# Nanobody mutations at the interface with ribosomal silencing factor RsfS

Target, bacterial RsfS: MKDPLLVCESALEDMKAQDVKVISLKDRGTYTDNLIVATGTSSTHVQSIADRIVEYLTKSGHIVDSIEGTPNNQWVIVDAGDVVVHVFQEEQRKLYNIEKLYVHDFDFDDDEKDAQGNLNAS

Starting binder, a 114-residue nanobody (VHH): QVQLVETGGGLVQPGGSLRLSCTASGFTLTLMPMTWYRQAPGKQRELVAVIIPVPPAINYTDSVRGRFTISRDNTKNMVYLQMNSLKPEDTAVYYCNVGGIDSWGQGTQVTVSS

Modelled complex:
Amino acid sequence: MKDPLLVCESALEDMKAQDVKVISLKDRGTYTDNLIVATGTSSTHVQSIADRIVEYLTKSGHIVDSIEGTPNNQWVIVDAGDVVVHVFQEEQRKLYNIEKLYVHDFDFDDDEKDAQGNLNAS
Amino acid sequence: QVQLVETGGGLVQPGGSLRLSCTASGFTLTLMPMTWYRQAPGKQRELVAVIIPVPPAINYTDSVRGRFTISRDNTKNMVYLQMNSLKPEDTAVYYCNVGGIDSWGQGTQVTVSS
């Protein structure tokens, strides 16, 4: 089974995604090994990138846990567990700037949950 | 347009508690990080707490660890900050945020004073 990071990078390259950045989370005490941030040039391009990622992951035997952000496609998230891919249009990437949240050294503590359904819905 | 509305601030004595709420409208993503920041007068805005859905994780700045608790309700698109054992240095305007956007609401004032 191919490394899911390499599978996602292949899809991103084939779809000509822009400004692809890989952020390793391996030393952060987390289940996700890699976060990928990429830019699509239009709503249609973002959708096509996300679809290709899902297709390549699925054909390689990886499970895609969830996809969010469609059909608006300003910011699409593909969650495949060991890898998470964020695909933005350029304005939304600059606006949300999620990359800065991951440059801090996080200590991943136990999750906080209430009695009713954080963490149980996905 | 994404709009962020913070509520729950107020005046409280040292050692007291407050619970802040954040409602995000015009935007619904259950996979996105949600954050609390605060800004004291004359200081830069600083990160207080973050809740990350993927992988599930929570982090705090050191000065609030053990006293503050971030949580969220995915069904209501809401984030909370439970603040216990409040200290005068926690006095600030508190803001919530989606991801790391550089667009801020009015925030909610927390004042911890004897």

The site spans strand residues of the target (Glu68, Trp75, Ile77, Asp79, Val84), helical residues (Tyr96, Leu101, Tyr102) and loop residues (Leu25, Thr30, Thr32, Phe106, Phe108). In the starting design, CDR1 lies over Glu68, Trp75, Ile77 and Leu101, CDR3 meets Tyr96, and CDR2 covers the rest. All structures and binding outcomes here are computational predictions, not experimental measurements.

Numbering runs sequentially along each chain and follows no antibody scheme. Below, residues belong to the binder unless identified as the target's. Each mutant is made from, and compared with, the parent sequence, meaning the best design up to that point.

## 1. P33S

P33S, in CDR1, gives a poorer predicted binder. Pro33 rests against target Leu101, whereas the serine mutant cannot be placed reliably on the target. A small polar side chain probably suits leucine less well and leaves the loop less constrained. The parent sequence is kept.

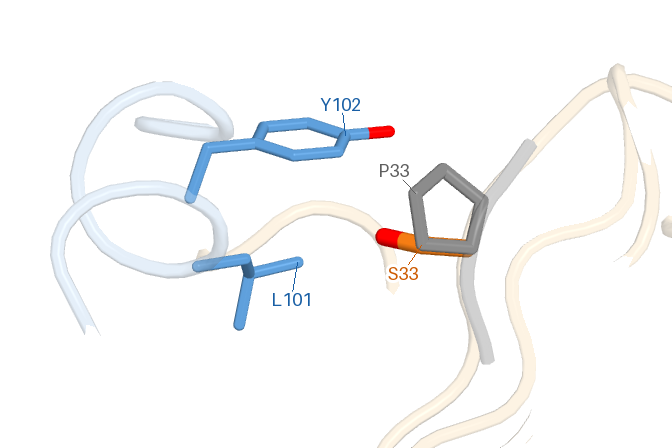
P33S laid onto the parent pose near target Leu101 and Tyr102, with the old side chain gray, the new one orange and target residues blue. Dashes in these pictures mark polar contacts in a single prediction; the discussion ignores those that don't recur across predictions.

## 2. T30A, M32A and A57L

With T30A and M32A in CDR1 and A57L in CDR2, predicted binding is greatly improved. Ala30 gives up threonine's side-chain hydrogen bond to target Glu68 but keeps the backbone one, and Ala32 touches target Trp75 as methionine did. The pose shifts, and position 57 exchanges target Phe108 for target Thr30. Leucine's longer nonpolar reach may help, although no mutation can be credited separately. All three are carried forward.

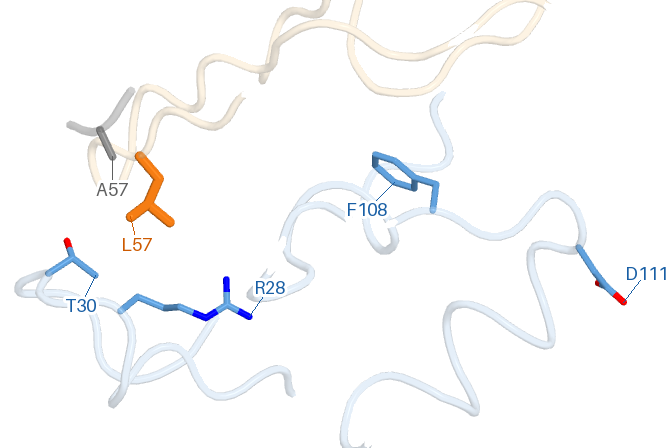
A57L with target Arg28, Thr30, Phe108 and Asp111.

## 3. I52L

The CDR2 mutant I52L ranks far lower. Leu52 retains isoleucine's contact with target Tyr102 and adds target Leu101, while Pro33 gains target Ile98. These contacts do not explain the drop, though isoleucine's branching near the backbone may matter for loop shape. Ile52 stays.

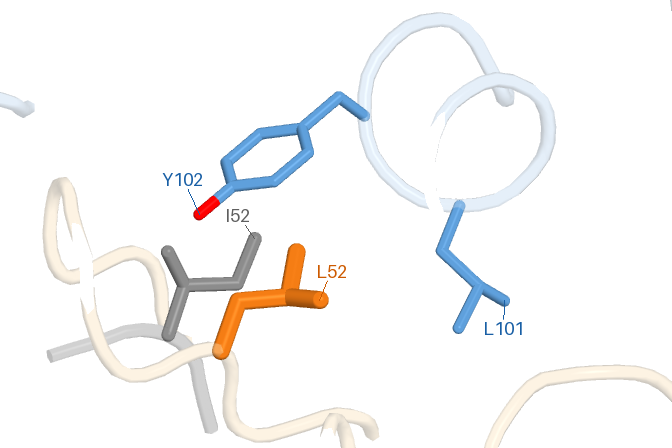
I52L beside target Leu101 and Tyr102.

## 4. M34R

M34R, in CDR1, is computed to be favorable. Neither methionine nor arginine touches the target consistently. The pose changes and brings Asp62 close to target Asp107, a pairing of like charges that should not help. The benefit is therefore unexplained by the contacts and may be indirect. Arg34 joins the parent sequence.

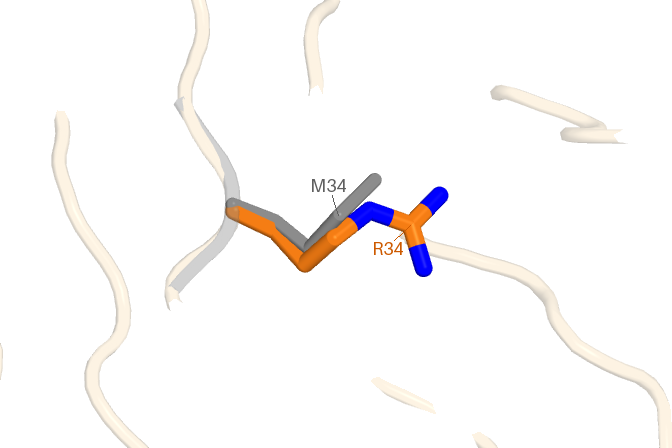
M34R, with the old binder laid onto the new pose and no target residue near enough to draw.

## 5. P33I, I58L and G100H

Combining P33I, I58L and G100H, one in each CDR, has a strongly negative predicted effect. In the parent sequence, Pro33 contacts target Trp75 and Leu101, Ile58 contacts target Gly117, and Gly100 forms a backbone-to-backbone hydrogen bond with target Tyr96. The mutant yields no dependable binding geometry. Added bulk at 33 or 100 could be responsible, but the effects cannot be separated. None is retained.

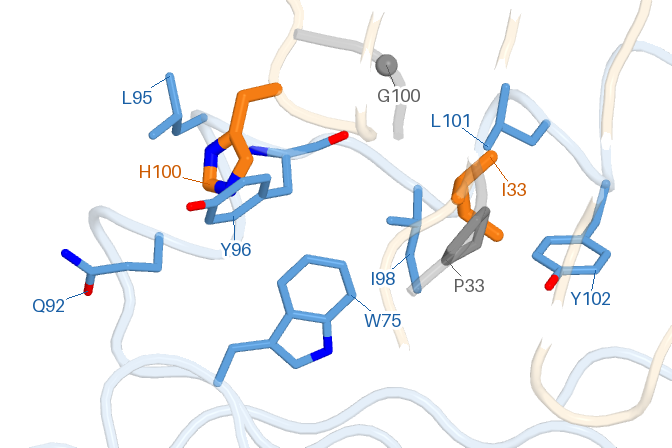
P33I and G100H laid onto the parent pose, among target residues including Trp75, Tyr96 and Leu101.

## 6. P55V

P55V, in CDR2, reduces predicted binding. Pro55 nestles among target Leu25, Thr30, Tyr31 and Thr32, of which valine keeps only Leu25. In the shifted pose, Pro56 also leaves target Tyr31 and Leu57 leaves target Thr30. This suggests that the proline ring positions its neighbors as well as making its own contacts. Pro55 is kept.

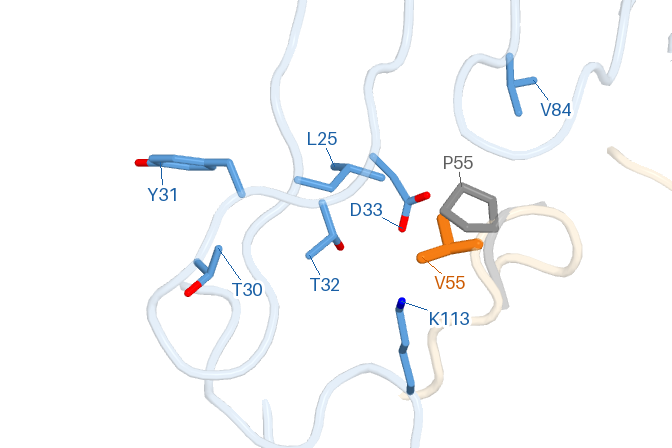
P55V with target residues including Leu25, Thr30, Tyr31 and Thr32.

## 7. F27L, L31G and T35Y

The CDR1 triple mutant F27L, L31G and T35Y ranks lower. Leu27 loses phenylalanine's contacts with target Trp75 and Tyr96. Gly31 keeps the backbone hydrogen bond to target Glu68 but lacks leucine's packing against that residue and target Ile77. Tyr35, like threonine, touches target Leu101.

The binder moves, so that Val54 gains target Ile77 and a backbone hydrogen bond to target His86, while Pro55 and Leu57 leave target Thr30 and Val50 leaves target Phe106. Lost nonpolar packing plausibly outweighs the gains, with no single mutation isolated. The parent sequence stands.

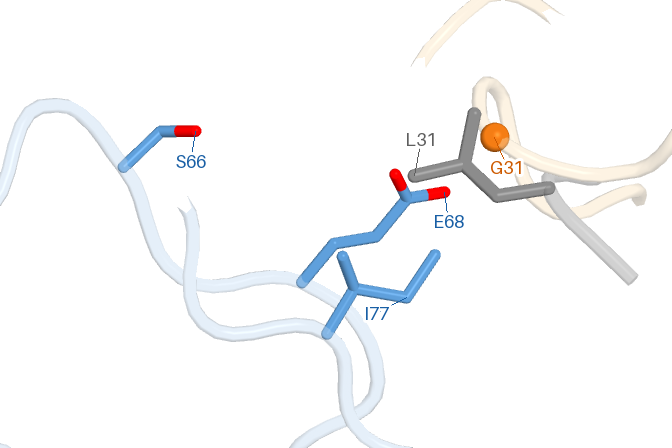
L31G near target Ser66, Glu68 and Ile77.

## 8. G100D

For G100D, in CDR3, the predicted effect is large and negative. Glycine's backbone hydrogen bond with target Tyr96 disappears, and aspartate only grazes target Leu95 and Tyr96. As the pose changes, Thr35 loses target Leu101 and Leu57 loses target Thr30, although Asp62 does move away from target Asp107. A charged side chain probably obstructs the close backbone approach that glycine permits. Gly100 remains.

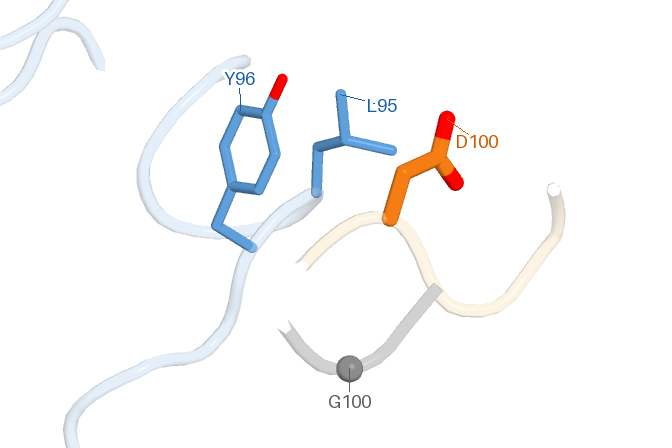
G100D beside target Leu95 and Tyr96, with the old binder laid onto the new pose.

## 9. P55G

The CDR2 mutant P55G is a poorer predicted binder. Proline's contacts with the target's Leu25 and Thr30–Thr32 dwindle to a marginal one with Tyr31, and the pose moves. As with valine, the loss of the ring's shape and rigidity is a likely cause. The mutation is dropped.

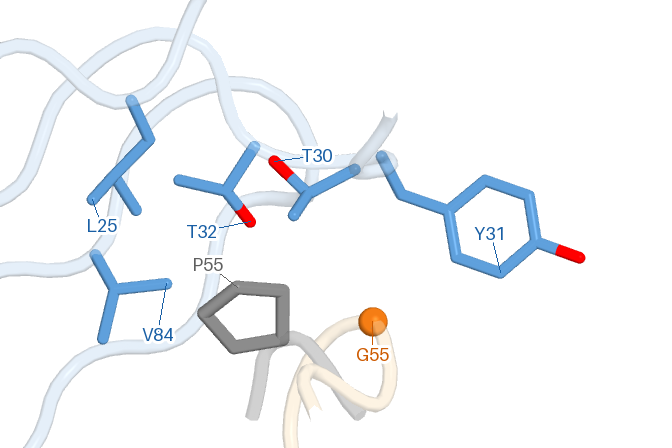
P55G with target Leu25, Thr30, Tyr31, Thr32 and Val84.

## 10. F27Y

With F27Y, in CDR1, predicted binding is essentially unchanged. In an altered pose, the ring leaves target Trp75 and Tyr96 for target Asn72, a polar neighbor compatible with the added hydroxyl. Phenylalanine's aromatic contacts thus appear replaceable, but the exchange offers no advantage and Phe27 is kept.

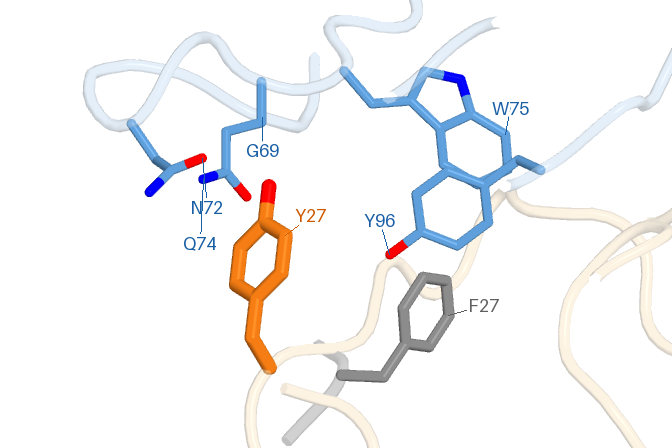
F27Y among target Gly69, Asn72, Gln74, Trp75 and Tyr96.

## 11. I101S

I101S, in CDR3, produces a better predicted binder. Serine preserves isoleucine's contacts with target Leu95 and Tyr96 and adds a backbone-to-backbone hydrogen bond with Tyr96. Because this bond uses the main chain, the likely benefit is a smaller side chain that lets the loop settle against the helix. Asp62 also no longer lies close to target Asp107. Ser101 is carried forward.

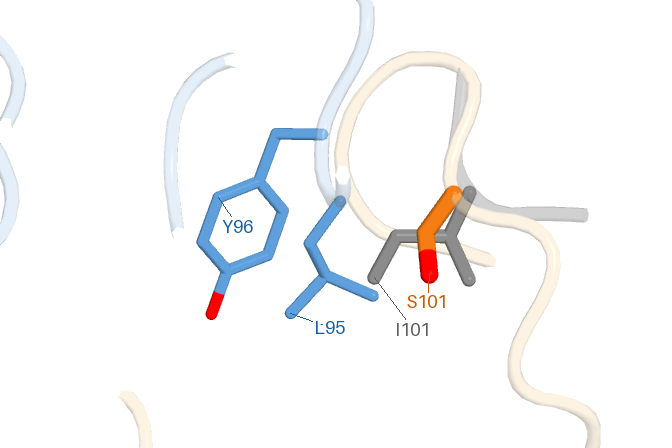
I101S against target Leu95 and Tyr96.

## 12. I52G

I52G, in CDR2, is computed to be highly unfavorable. Glycine scarcely reaches target Tyr102, against which isoleucine sits. The binder shifts, with Phe27 losing target Tyr96 and Pro55 losing target Thr30, while framework Leu47 gains target Leu101. Since leucine also ranks far lower, the position seems to need isoleucine's particular shape, and nonpolar volume alone is not enough. Ile52 is retained.

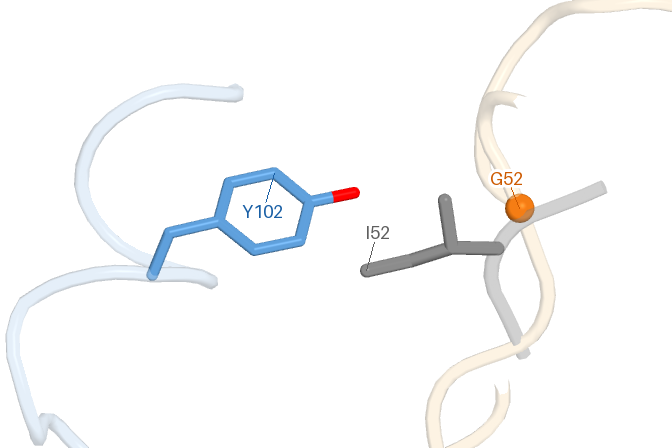
I52G next to target Tyr102.

## 13. P33W

P33W, in CDR1, sharply reduces predicted binding. Pro33 now fits between target Trp75, Ile98 and Leu101, and with tryptophan no reliable complex emerges. The indole is probably too large for this space. Together with the serine result, this points to a need for a compact, rigid, nonpolar residue. The parent sequence is unchanged.

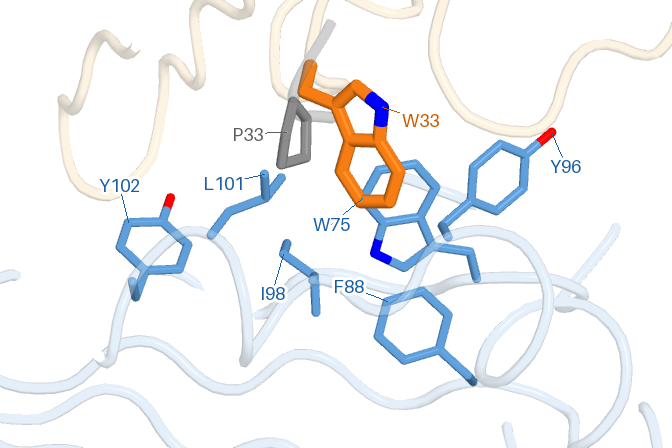
P33W laid onto the parent pose, among target residues including Trp75, Ile98 and Leu101.

## 14. I58P

The CDR2 mutant I58P ranks much lower. Ile58 contacts target Asn118, whereas proline merely brushes target Tyr102. The pose changes, separating Phe27 from target Tyr96 and Val54 from target Val84. Proline restricts the backbone and removes its amide hydrogen, so it may distort the strand leaving CDR2. Ile58 stays.

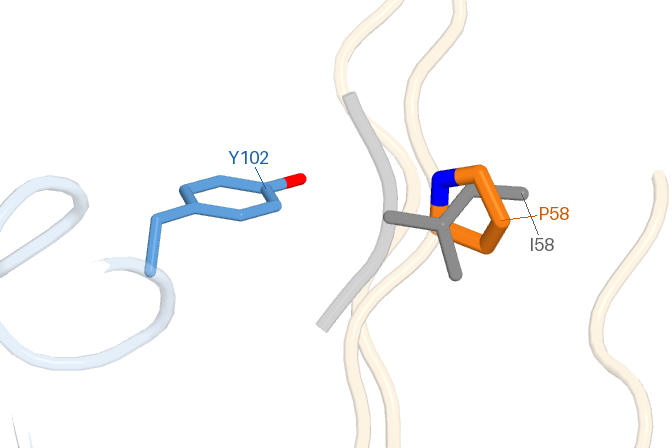
I58P near target Tyr102, with the old binder laid onto the new pose.

## 15. L31G, S101P and S103R

L31G in CDR1, together with S101P and S103R in CDR3, gives a far poorer predicted binder. Gly31 again keeps its backbone bond to target Glu68 but loses the packing against that residue and target Ile77. Pro101 lacks serine's backbone hydrogen bond with target Tyr96 and only skims that residue and target Gln92. Arg103 loses serine's faint contact with target Leu95.

In the displaced pose, Pro55 trades target Thr30 for target Val84, Leu57 meets target Tyr102, and Leu47 meets target Leu101. Weakening CDR1 and CDR3 together could explain the result, but the individual contributions are unknown. All three mutations are discarded.

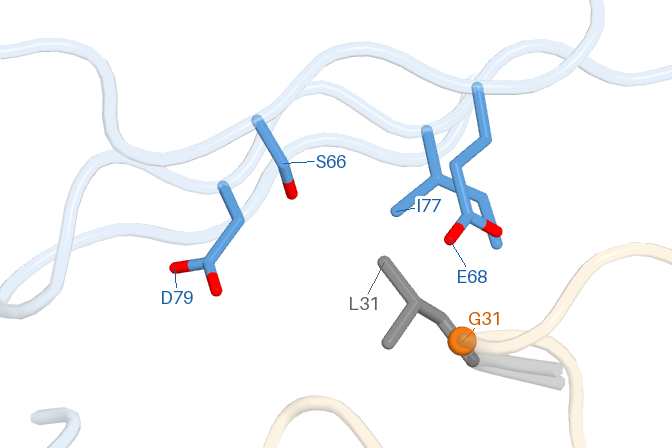
L31G with target Ser66, Glu68, Ile77 and Asp79.

## 16. P55Y

The predicted effect of P55Y, in CDR2, is negative. Tyrosine keeps target Leu25 but exchanges the target's Thr30–Thr32 for its Asp33 and Val84. Pro56 loses target Tyr31 and Leu57 loses target Thr30, although Leu29 gains target Ile77. Like valine and glycine, tyrosine does not reproduce proline's fit against this target loop, and it is not adopted.

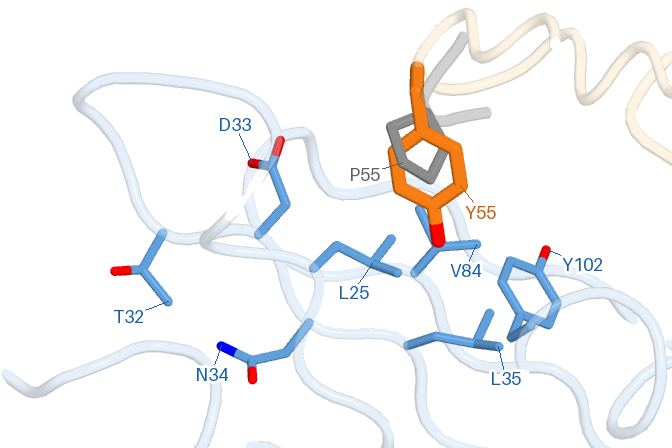
P55Y with target residues including Leu25, Thr32, Asp33 and Val84.

## Final design and what the target favors

The best design is mutant 11, which carries T30A, M32A, M34R, A57L and I101S. It ranks far higher than the starting design, and its interface is predicted with confidence.

Final sequence: QVQLVETGGGLVQPGGSLRLSCTASGFTLALAPRTWYRQAPGKQRELVAVIIPVPPLINYTDSVRGRFTISRDNTKNMVYLQMNSLKPEDTAVYYCNVGGSDSWGQGTQVTVSS

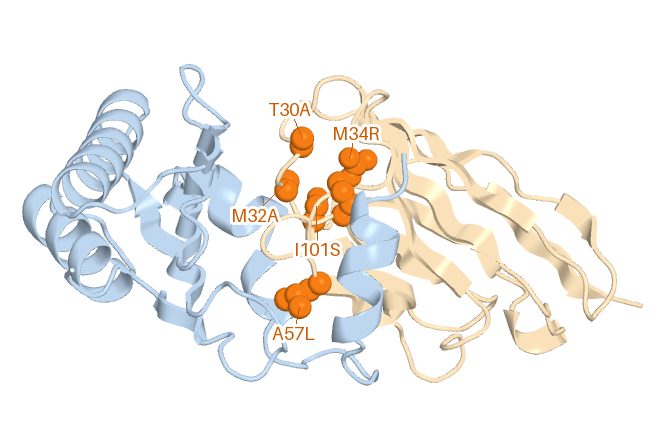
The final complex, with the target pale blue, the binder pale orange and side chains that differ from the start as orange spheres.

The predictions favor closely fitted nonpolar side chains combined with backbone hydrogen bonds. In CDR1, compact Pro33 suits the space between target Trp75, Ile98 and Leu101. The backbone at 30 and 31 bonds to target Glu68, and Leu31 covers target Ile77, although its removal is tested only in combination. Alanine suffices at 30 and 32 alongside Leu57, and position 27 accepts either phenylalanine or tyrosine. Arg34 is favored without a steady target contact.

In CDR2, the preferred residues are Ile52 against target Tyr102 and Pro55 against target Leu25 and Thr30–Thr32, with Pro56 and Leu57 extending that patch. In CDR3, small residues, Gly100 and Ser101, allow main-chain bonding to target Tyr96.

The predictions argue against replacing Pro33, Ile52 or Pro55, placing aspartate at 100, or introducing proline at 58. New contacts elsewhere are not computed to make up for disturbing these positions.